# A minibinder against Filimonas 7,8-dihydroneopterin aldolase

A glutamate on a short, acidic helix is the landmark of this site on 7,8-dihydroneopterin aldolase from Filimonas. Nearby runs a loop carrying an arginine, prolines and valines. Every structure and outcome here is computed, and none rests on a binding measurement.

Target sequence: MLTIHLNKLRFFAYHGLYEEETVAGEEFELDVHLQYIPATLPIHHVKETVDYTGVYKLIKERMARPELFLETLAYHIAEDIFTNFPAVLSVDITVTKLRPPVVNFTGNISVQYVVNRSAV

Starting 93-residue binder: MTFEEAAKLAEKFLRYIRRARKRGEYPYLSEKNREKLLKFFRAVKEDPELKKRLLKKYPDLDTRELAISYLKGRQQYRLRKASGGEPEEAEDE

This is the structural model for those sequences.
Amino acid sequence: MLTIHLNKLRFFAYHGLYEEETVAGEEFELDVHLQYIPATLPIHHVKETVDYTGVYKLIKERMARPELFLETLAYHIAEDIFTNFPAVLSVDITVTKLRPPVVNFTGNISVQYVVNRSAV
Amino acid sequence: MTFEEAAKLAEKFLRYIRRARKRGEYPYLSEKNREKLLKFFRAVKEDPELKKRLLKKYPDLDTRELAISYLKGRQQYRLRKASGGEPEEAEDE
Repeated sequence: MLTIHLNKLRFFAYHGLYEEETVAGEEFELDVHLQYIPATLPIHHVKETVDYTGVYKLIKERMARPELFLETLAYHIAEDIFTNFPAVLSVDITVTKLRPPVVNFTGNISVQYVVNRSAV
Repeated sequence: MTFEEAAKLAEKFLRYIRRARKRGEYPYLSEKNREKLLKFFRAVKEDPELKKRLLKKYPDLDTRELAISYLKGRQQYRLRKASGGEPEEAEDE
């Protein structure tokens, strides 16, 4: 089983419950890990792996669509990956709001969604 | 929004933050001034030339920092109100 890591993806985006967030925007960091079983090893051709450039494009498109909840954002990213990359067996998505507007809070906030492809 | 209108709002909201910071606090806005802040943010988001001109005149202007500061101020106000305290709005002049 191979895992592809898309680490420390930085986006300026407009997610959040507060209207101020949706119009001022803020910085997010995503870590996305994908698991698949390669049909052949060693890998010799791009079509034998999961095209992580295409995965990044799906993530970017979702980050451009504001969501109220980071949980909803993570869910949609996972569903897009499973729909468009049939070889992907599991997804591990962490969405971090780097500067949460919470008084008396000195860190960041992350939502992590870990999900296996549903058996049908 | 014109540059003159936006510059007046930028200067006002930066002034409120600086005054609150001197008191060790976050600025609080009335609902009317919050609506002006949101209108200002939309104008800056939607008009890159306006944003560019504002940053030239106010190089420390950062709408993310404004939003964070005023959101924290609103939370601080709610905490004081829940404890029976008297809220204090940033000066509106």

That glutamate is the target's E20. The binder's helix 2 lies along target residues E19 to A24, while helix 4 reaches both E20 and the loop from R99 to V103. Substitutions are always in the binder, and each mutant is built on and compared with the best design so far.

## F41L and L71I

Predicted affinity rises with F41L and L71I, and both are carried forward. On helix 2, the smaller L41 still touches the target's E20 and V23 but leaves A24. On helix 4, I71 keeps the leucine's partners, target Y18, E20 and P101. Binder Q75 gains a hydrogen bond to Y18, although binder K45 loses one to the target's T22 backbone. The reshaped hydrophobic pair may seat the helices better.

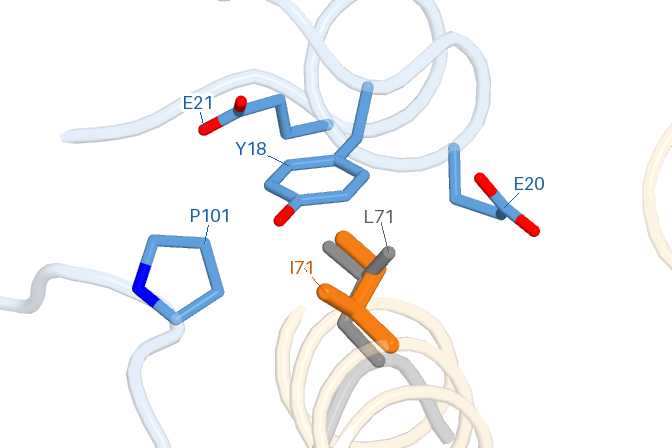
L71I beside target Y18, E20, E21 and P101, with the old side chain gray, the new one orange and target residues blue. Each close-up shows one of several predicted models, with close polar atoms joined by dashes; the discussion ignores those that don't recur across predictions.

## R42E and I71V

Together, R42E and I71V lower predicted affinity. Position 42 on helix 2 loses its salt bridge to target E19 and now only grazes V23, while V71 keeps the isoleucine's partners. Placing an acid beside an acidic helix is a plausible cost.

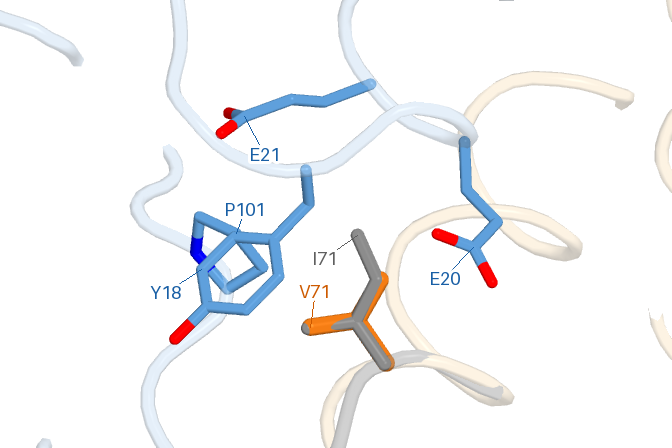
I71V with target Y18, E20, E21 and P101.

## L38R and E65Q

Predicted affinity falls sharply with L38R and E65Q. On helix 2, R38 adds salt bridges to target E19 and E20, which the leucine simply rested against, but binder R34 loses its bridge to E20. On helix 4, Q65 reduces a salt bridge with target R99 to a hydrogen bond. The new charge pairs apparently fail to repay the old ones.

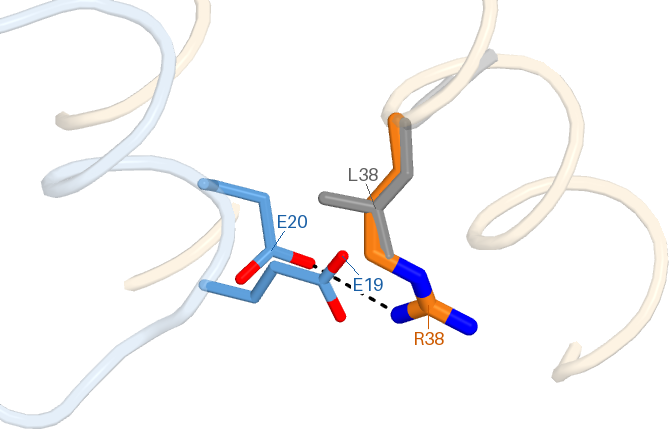
L38R with target E19 and E20.

## R42E and Q76I

Pairing R42E with Q76I makes predicted affinity fall. E42 touches target V23 but again gives up the bridge to E19. I76 on helix 4 meets target V103 just as glutamine did, so suspicion rests mainly on the charge reversal.

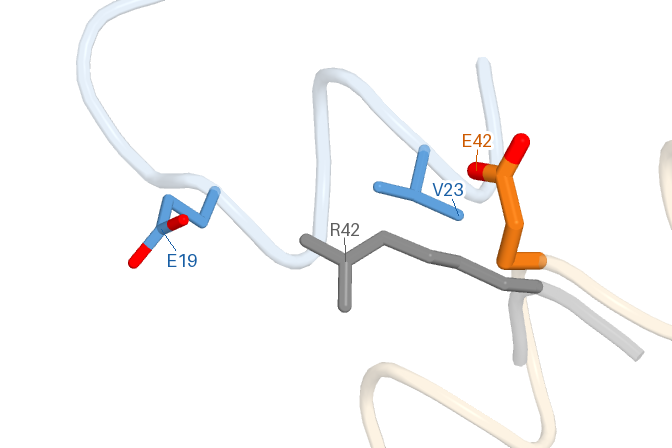
R42E with target E19 and V23.

## K8R and K45R

K8R and K45R raise predicted affinity and join the best design so far. Position 8 on helix 1 has no steady target contact either way. On helix 2, K45 lay against target Y14 and V23; R45 stays on Y14 and hydrogen-bonds to the backbone of T22 and V23. Arginine suits the free carbonyls at a helix end, which may explain the gain. Binder I71 also picks up target E21.

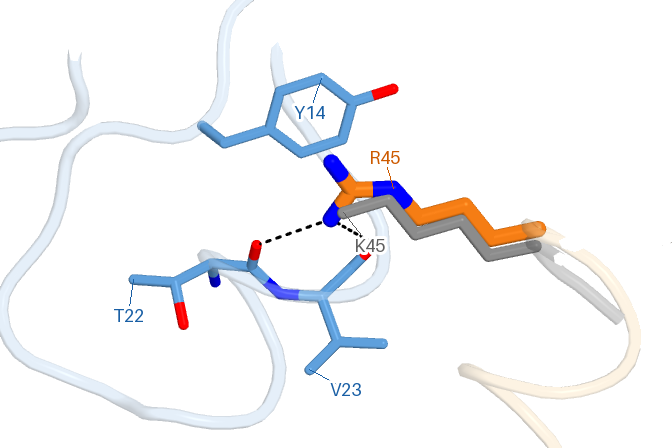
K45R with target Y14, T22 and V23.

## L38Y and I71V

With L38Y and I71V, predicted affinity falls steeply, and the complex cannot be modelled reliably. L38 had rested on target E19 and E20, and I71 on Y18, E20, E21 and P101. The earlier V71 mutant still docked, so the bulky tyrosine is the likelier problem.

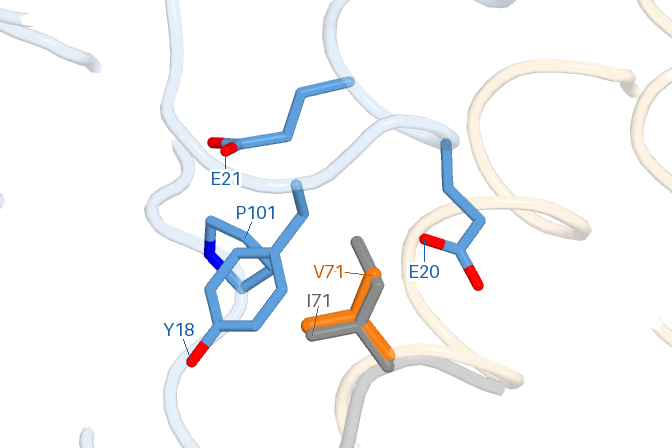
I71V at the site formed by target Y18, E20, E21 and P101.

## I71A and K72H

A large fall in predicted affinity follows I71A and K72H, leaving no trustworthy placement of the binder. Alanine probably underfills the space between target Y18 and P101. Next along helix 4, histidine lacks the long chain that K72 laid across target P101, V102 and V103.

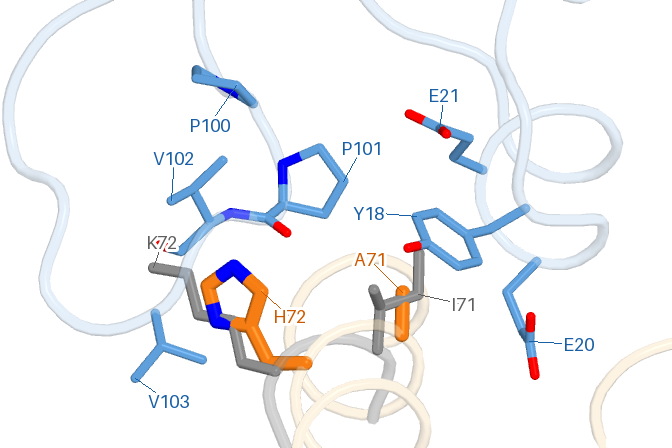
K72H and I71A with target Y18, E20, E21 and P100 to V103.

## L38M and L41F

Predicted affinity falls for L38M and L41F. Both keep their old partners and reach further, M38 to target V23 and the restored F41 to A24. Meanwhile binder R64 leaves target G25, and I71 leaves E21. Extra bulk on helix 2 may nudge helix 4 out of place.

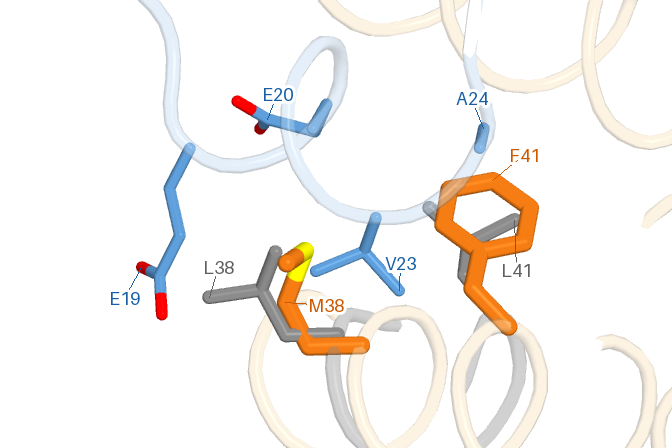
L38M and L41F with target E19, E20, V23 and A24.

## I71Y and Q75N

The I71Y and Q75N mutant falls far in predicted affinity, and its binding mode is uncertain. Tyrosine may crowd the space I71 filled. Asparagine may be too short for the hydrogen bonds that Q75, a turn further along helix 4, made to target Y18 and the backbone of P101 and V103.

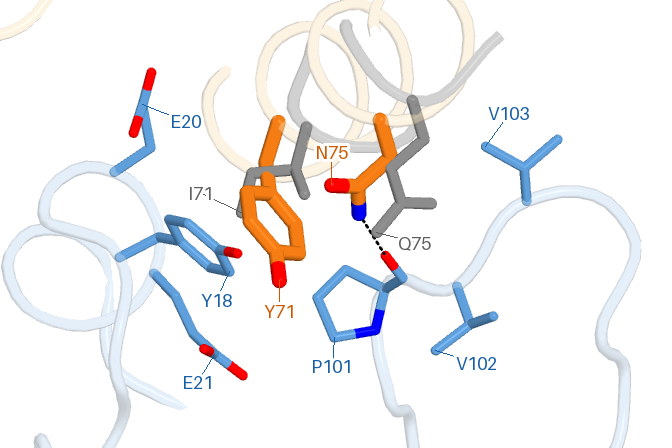
I71Y and Q75N with target Y18, E20, E21 and P101 to V103.

## E11K and E65D

E11K and E65D leave predicted affinity about level, and the mutant is not kept. Position 11 on helix 1 makes no lasting target contact before or after. D65 preserves the salt bridge to target R99, suggesting that either acid can serve.

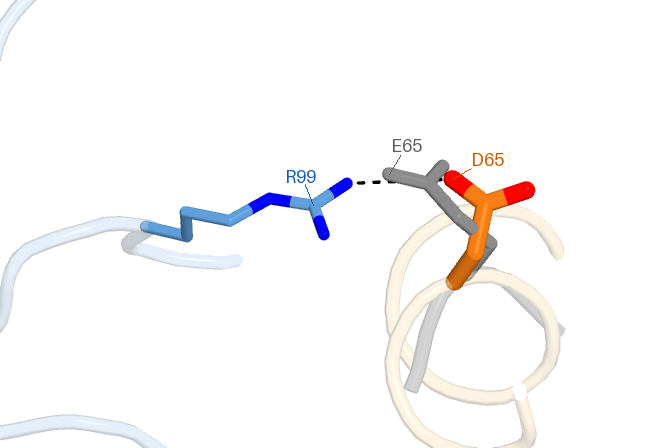
E65D with target R99.

## R42I and Q76K

R42I and Q76K bring predicted affinity down. I42 keeps the contact with target V23 but cannot pair with E19, and K76 only brushes V103, like the glutamine before it. Since I42 is uncharged, losing arginine may be a cost even without repulsion.

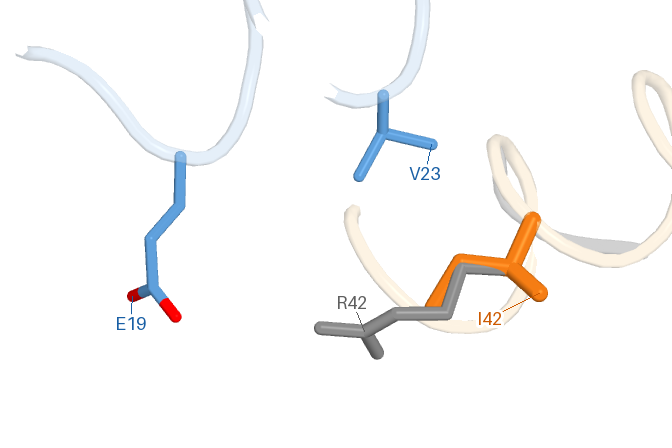
R42I with target E19 and V23.

## L37P and L79F

Predicted affinity falls heavily with L37P and L79F. L37 on helix 2 only skimmed target E20, and L79 on helix 4 only skimmed V103 and N104; neither replacement holds a contact. Such small losses hardly explain the result, but proline may distort helix 2.

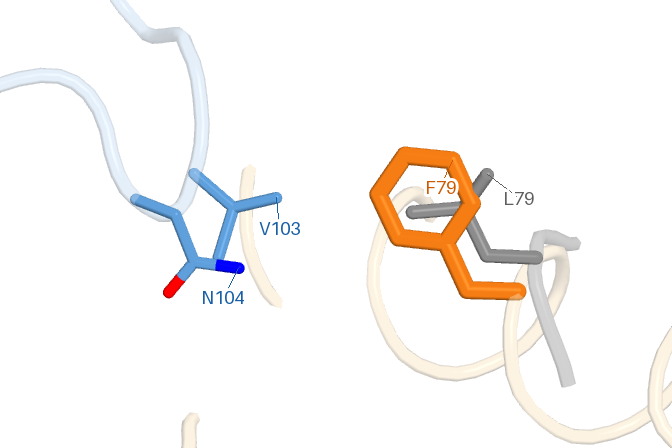
L79F with target V103 and N104.

## R64Q and I71G

Combining R64Q with I71G causes a large fall in predicted affinity, with no dependable docked structure. R64 on helix 4 had touched target F12 and G25, near the like charge of R99. Glycine removes the side chain at 71 and tends to loosen helices, which could mask any effect of Q64.

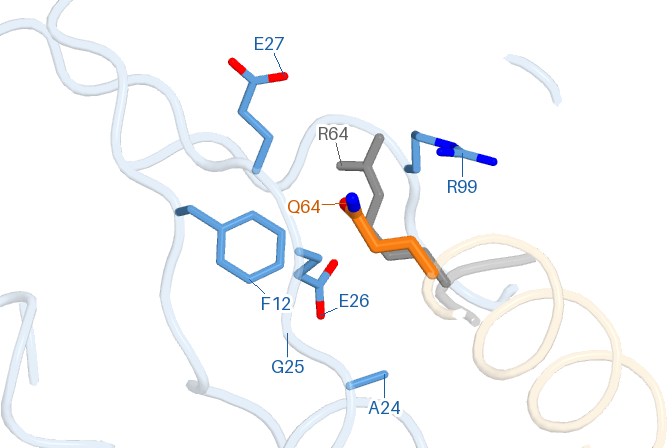
R64Q with target F12, A24 to E27 and R99.

## R34M and K72N

R34M and K72N send predicted affinity far down. On helix 2, M34 touches target E20 but loses the salt bridges to E19 and E20. N72 keeps target P101 and V103 but misses V102. Binder Y26, in a loop, gains a hydrogen bond to the N104 backbone, but Q75 loses its own to P101 and V103, suggesting a weakened hold on the target loop.

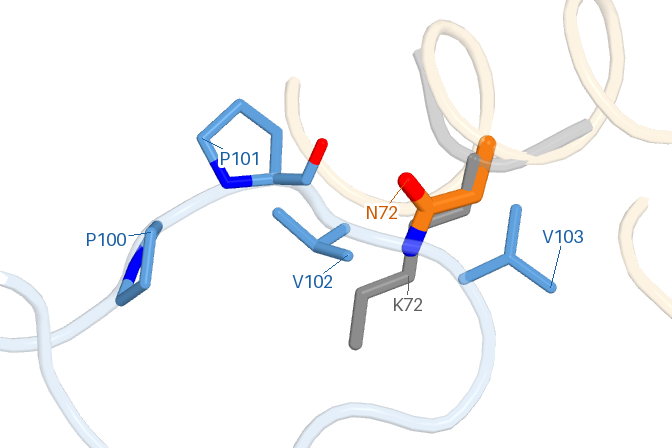
K72N with target P100 to V103.

## R45F and D62S

Predicted affinity falls under R45F and D62S. F45 lies against target Y14 and V23 but cannot donate arginine's hydrogen bonds to the backbone. In the loop before helix 4, S62 loses the aspartate's faint contact with target R99. Binder R34 also loses its bridge to E19, so the disturbance seems to spread.

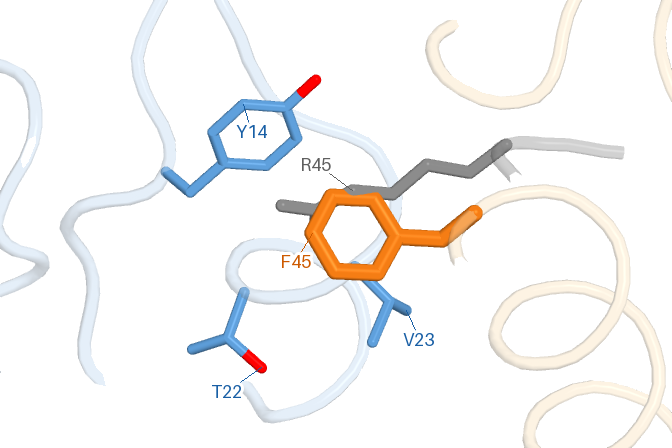
R45F with target Y14, T22 and V23.

## R64V and E65D

With R64V and E65D, predicted affinity rises, and both are retained. V64 touches target F12 and E26 instead of F12 and G25, and no longer puts a positive charge beside R99. D65 keeps the bridge to R99, and binder D62 now forms one too. E65D appeared earlier in a neutral mutant, so relief of repulsion at 64 is the likelier cause.

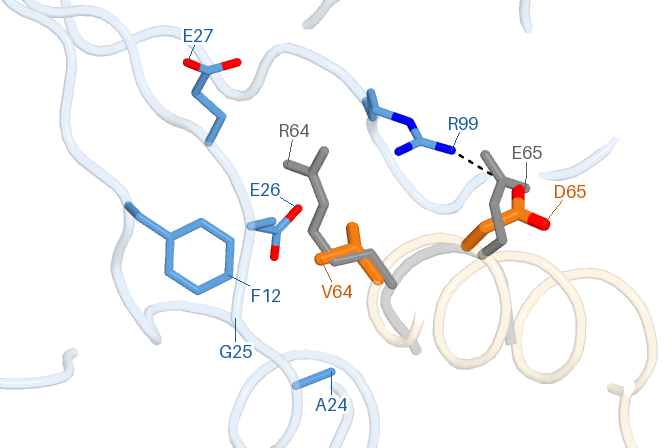
R64V and E65D with target F12, A24 to E27 and R99.

## L38K and I68R

L38K and I68R reduce predicted affinity. K38 forms a salt bridge with target E19 but abandons E20. On helix 4, I68 lay on target R99 and P101; R68 hydrogen-bonds to the R99 backbone but leaves P101 and brings like charges together. Binder D62 loses its bridge to R99. Lost packing and repulsion may both contribute.

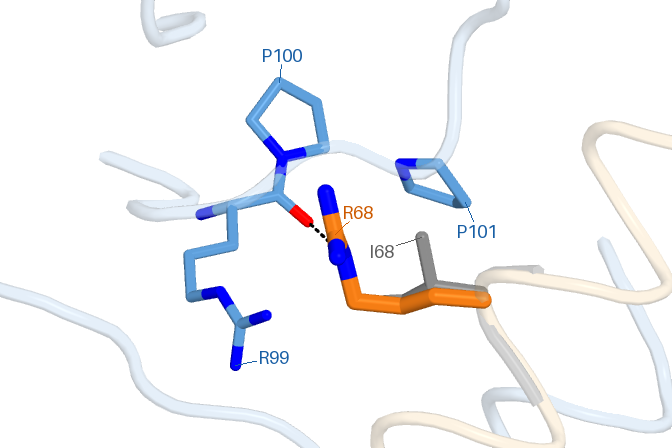
I68R with target R99, P100 and P101.

## R34N and I68K

Predicted affinity holds roughly steady with R34N and I68K, and neither is adopted. N34 trades salt bridges with target E19 and E20 for a hydrogen bond to E20. K68 stays on R99 and P101, adding a salt bridge to target E26 and a hydrogen bond to the R99 backbone, while D62 loses its bridge. Gains and losses may cancel.

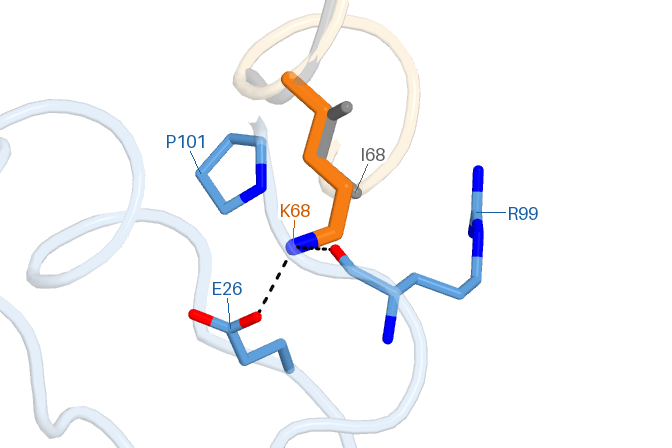
I68K with target E26, R99 and P101.

## L41I and K72I

For L41I and K72I, predicted affinity falls. I41 shifts from target E20 and A24 to V23 and A24, while I72 keeps the lysine's partners, P101 to V103. Binder Q76 gains contact with V103 as Y26 loses it. These modest shifts do not clearly explain the decline.

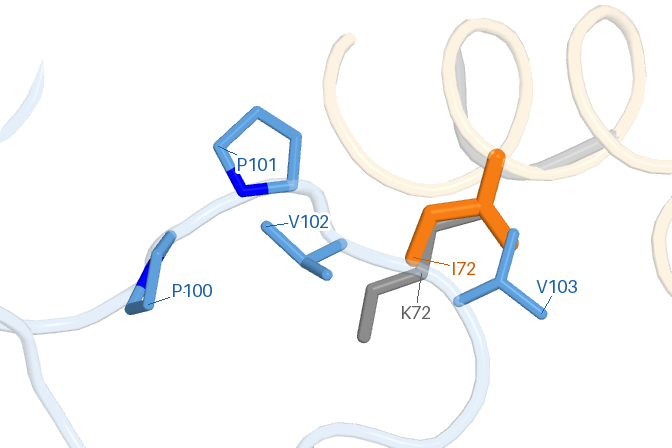
K72I with target P100 to V103.

## What this target wants from a binder

The best design overall carries K8R, F41L, K45R, R64V, E65D and L71I. Its predicted affinity is far above the starting design's, and its interface is modelled with confidence.

Final sequence: MTFEEAARLAEKFLRYIRRARKRGEYPYLSEKNREKLLKFLRAVREDPELKKRLLKKYPDLDTVDLAISYIKGRQQYRLRKASGGEPEEAEDE

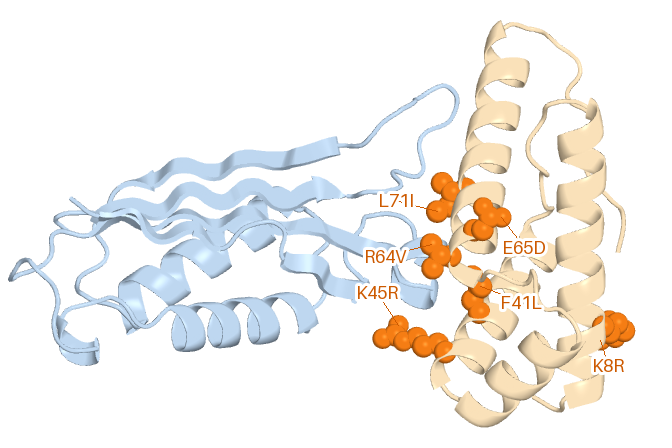
The final complex, with the target pale blue, the binder pale orange and side chains that differ from the start as orange spheres.

Substitutions came in pairs, so single-position preferences are inferences. Along the target's acidic helix, the predictions favor leucines at binder positions 38 and 41, bordered by arginines. R34 pairs with E19 and E20, R74 with E20, and R45 with the backbone of T22 and V23. Arginine is also preferred at 42, although its bridge to E19 is absent from the final model; position 34 may tolerate asparagine.

Around target R99, the predictions favor acids at 62 and 65, a small hydrophobic residue at 64, and isoleucine or possibly lysine at 68. Toward Y18 and P101 to V103, they favor isoleucine at 71, a long lysine at 72 and a hydrogen-bonding glutamine at 75.

They disfavor charged or bulkier residues at 38, acid at 42, tiny or aromatic residues at 71, shorter side chains at 72 and 75, proline within helix 2, and positive charge beside R99 that has no acidic partner.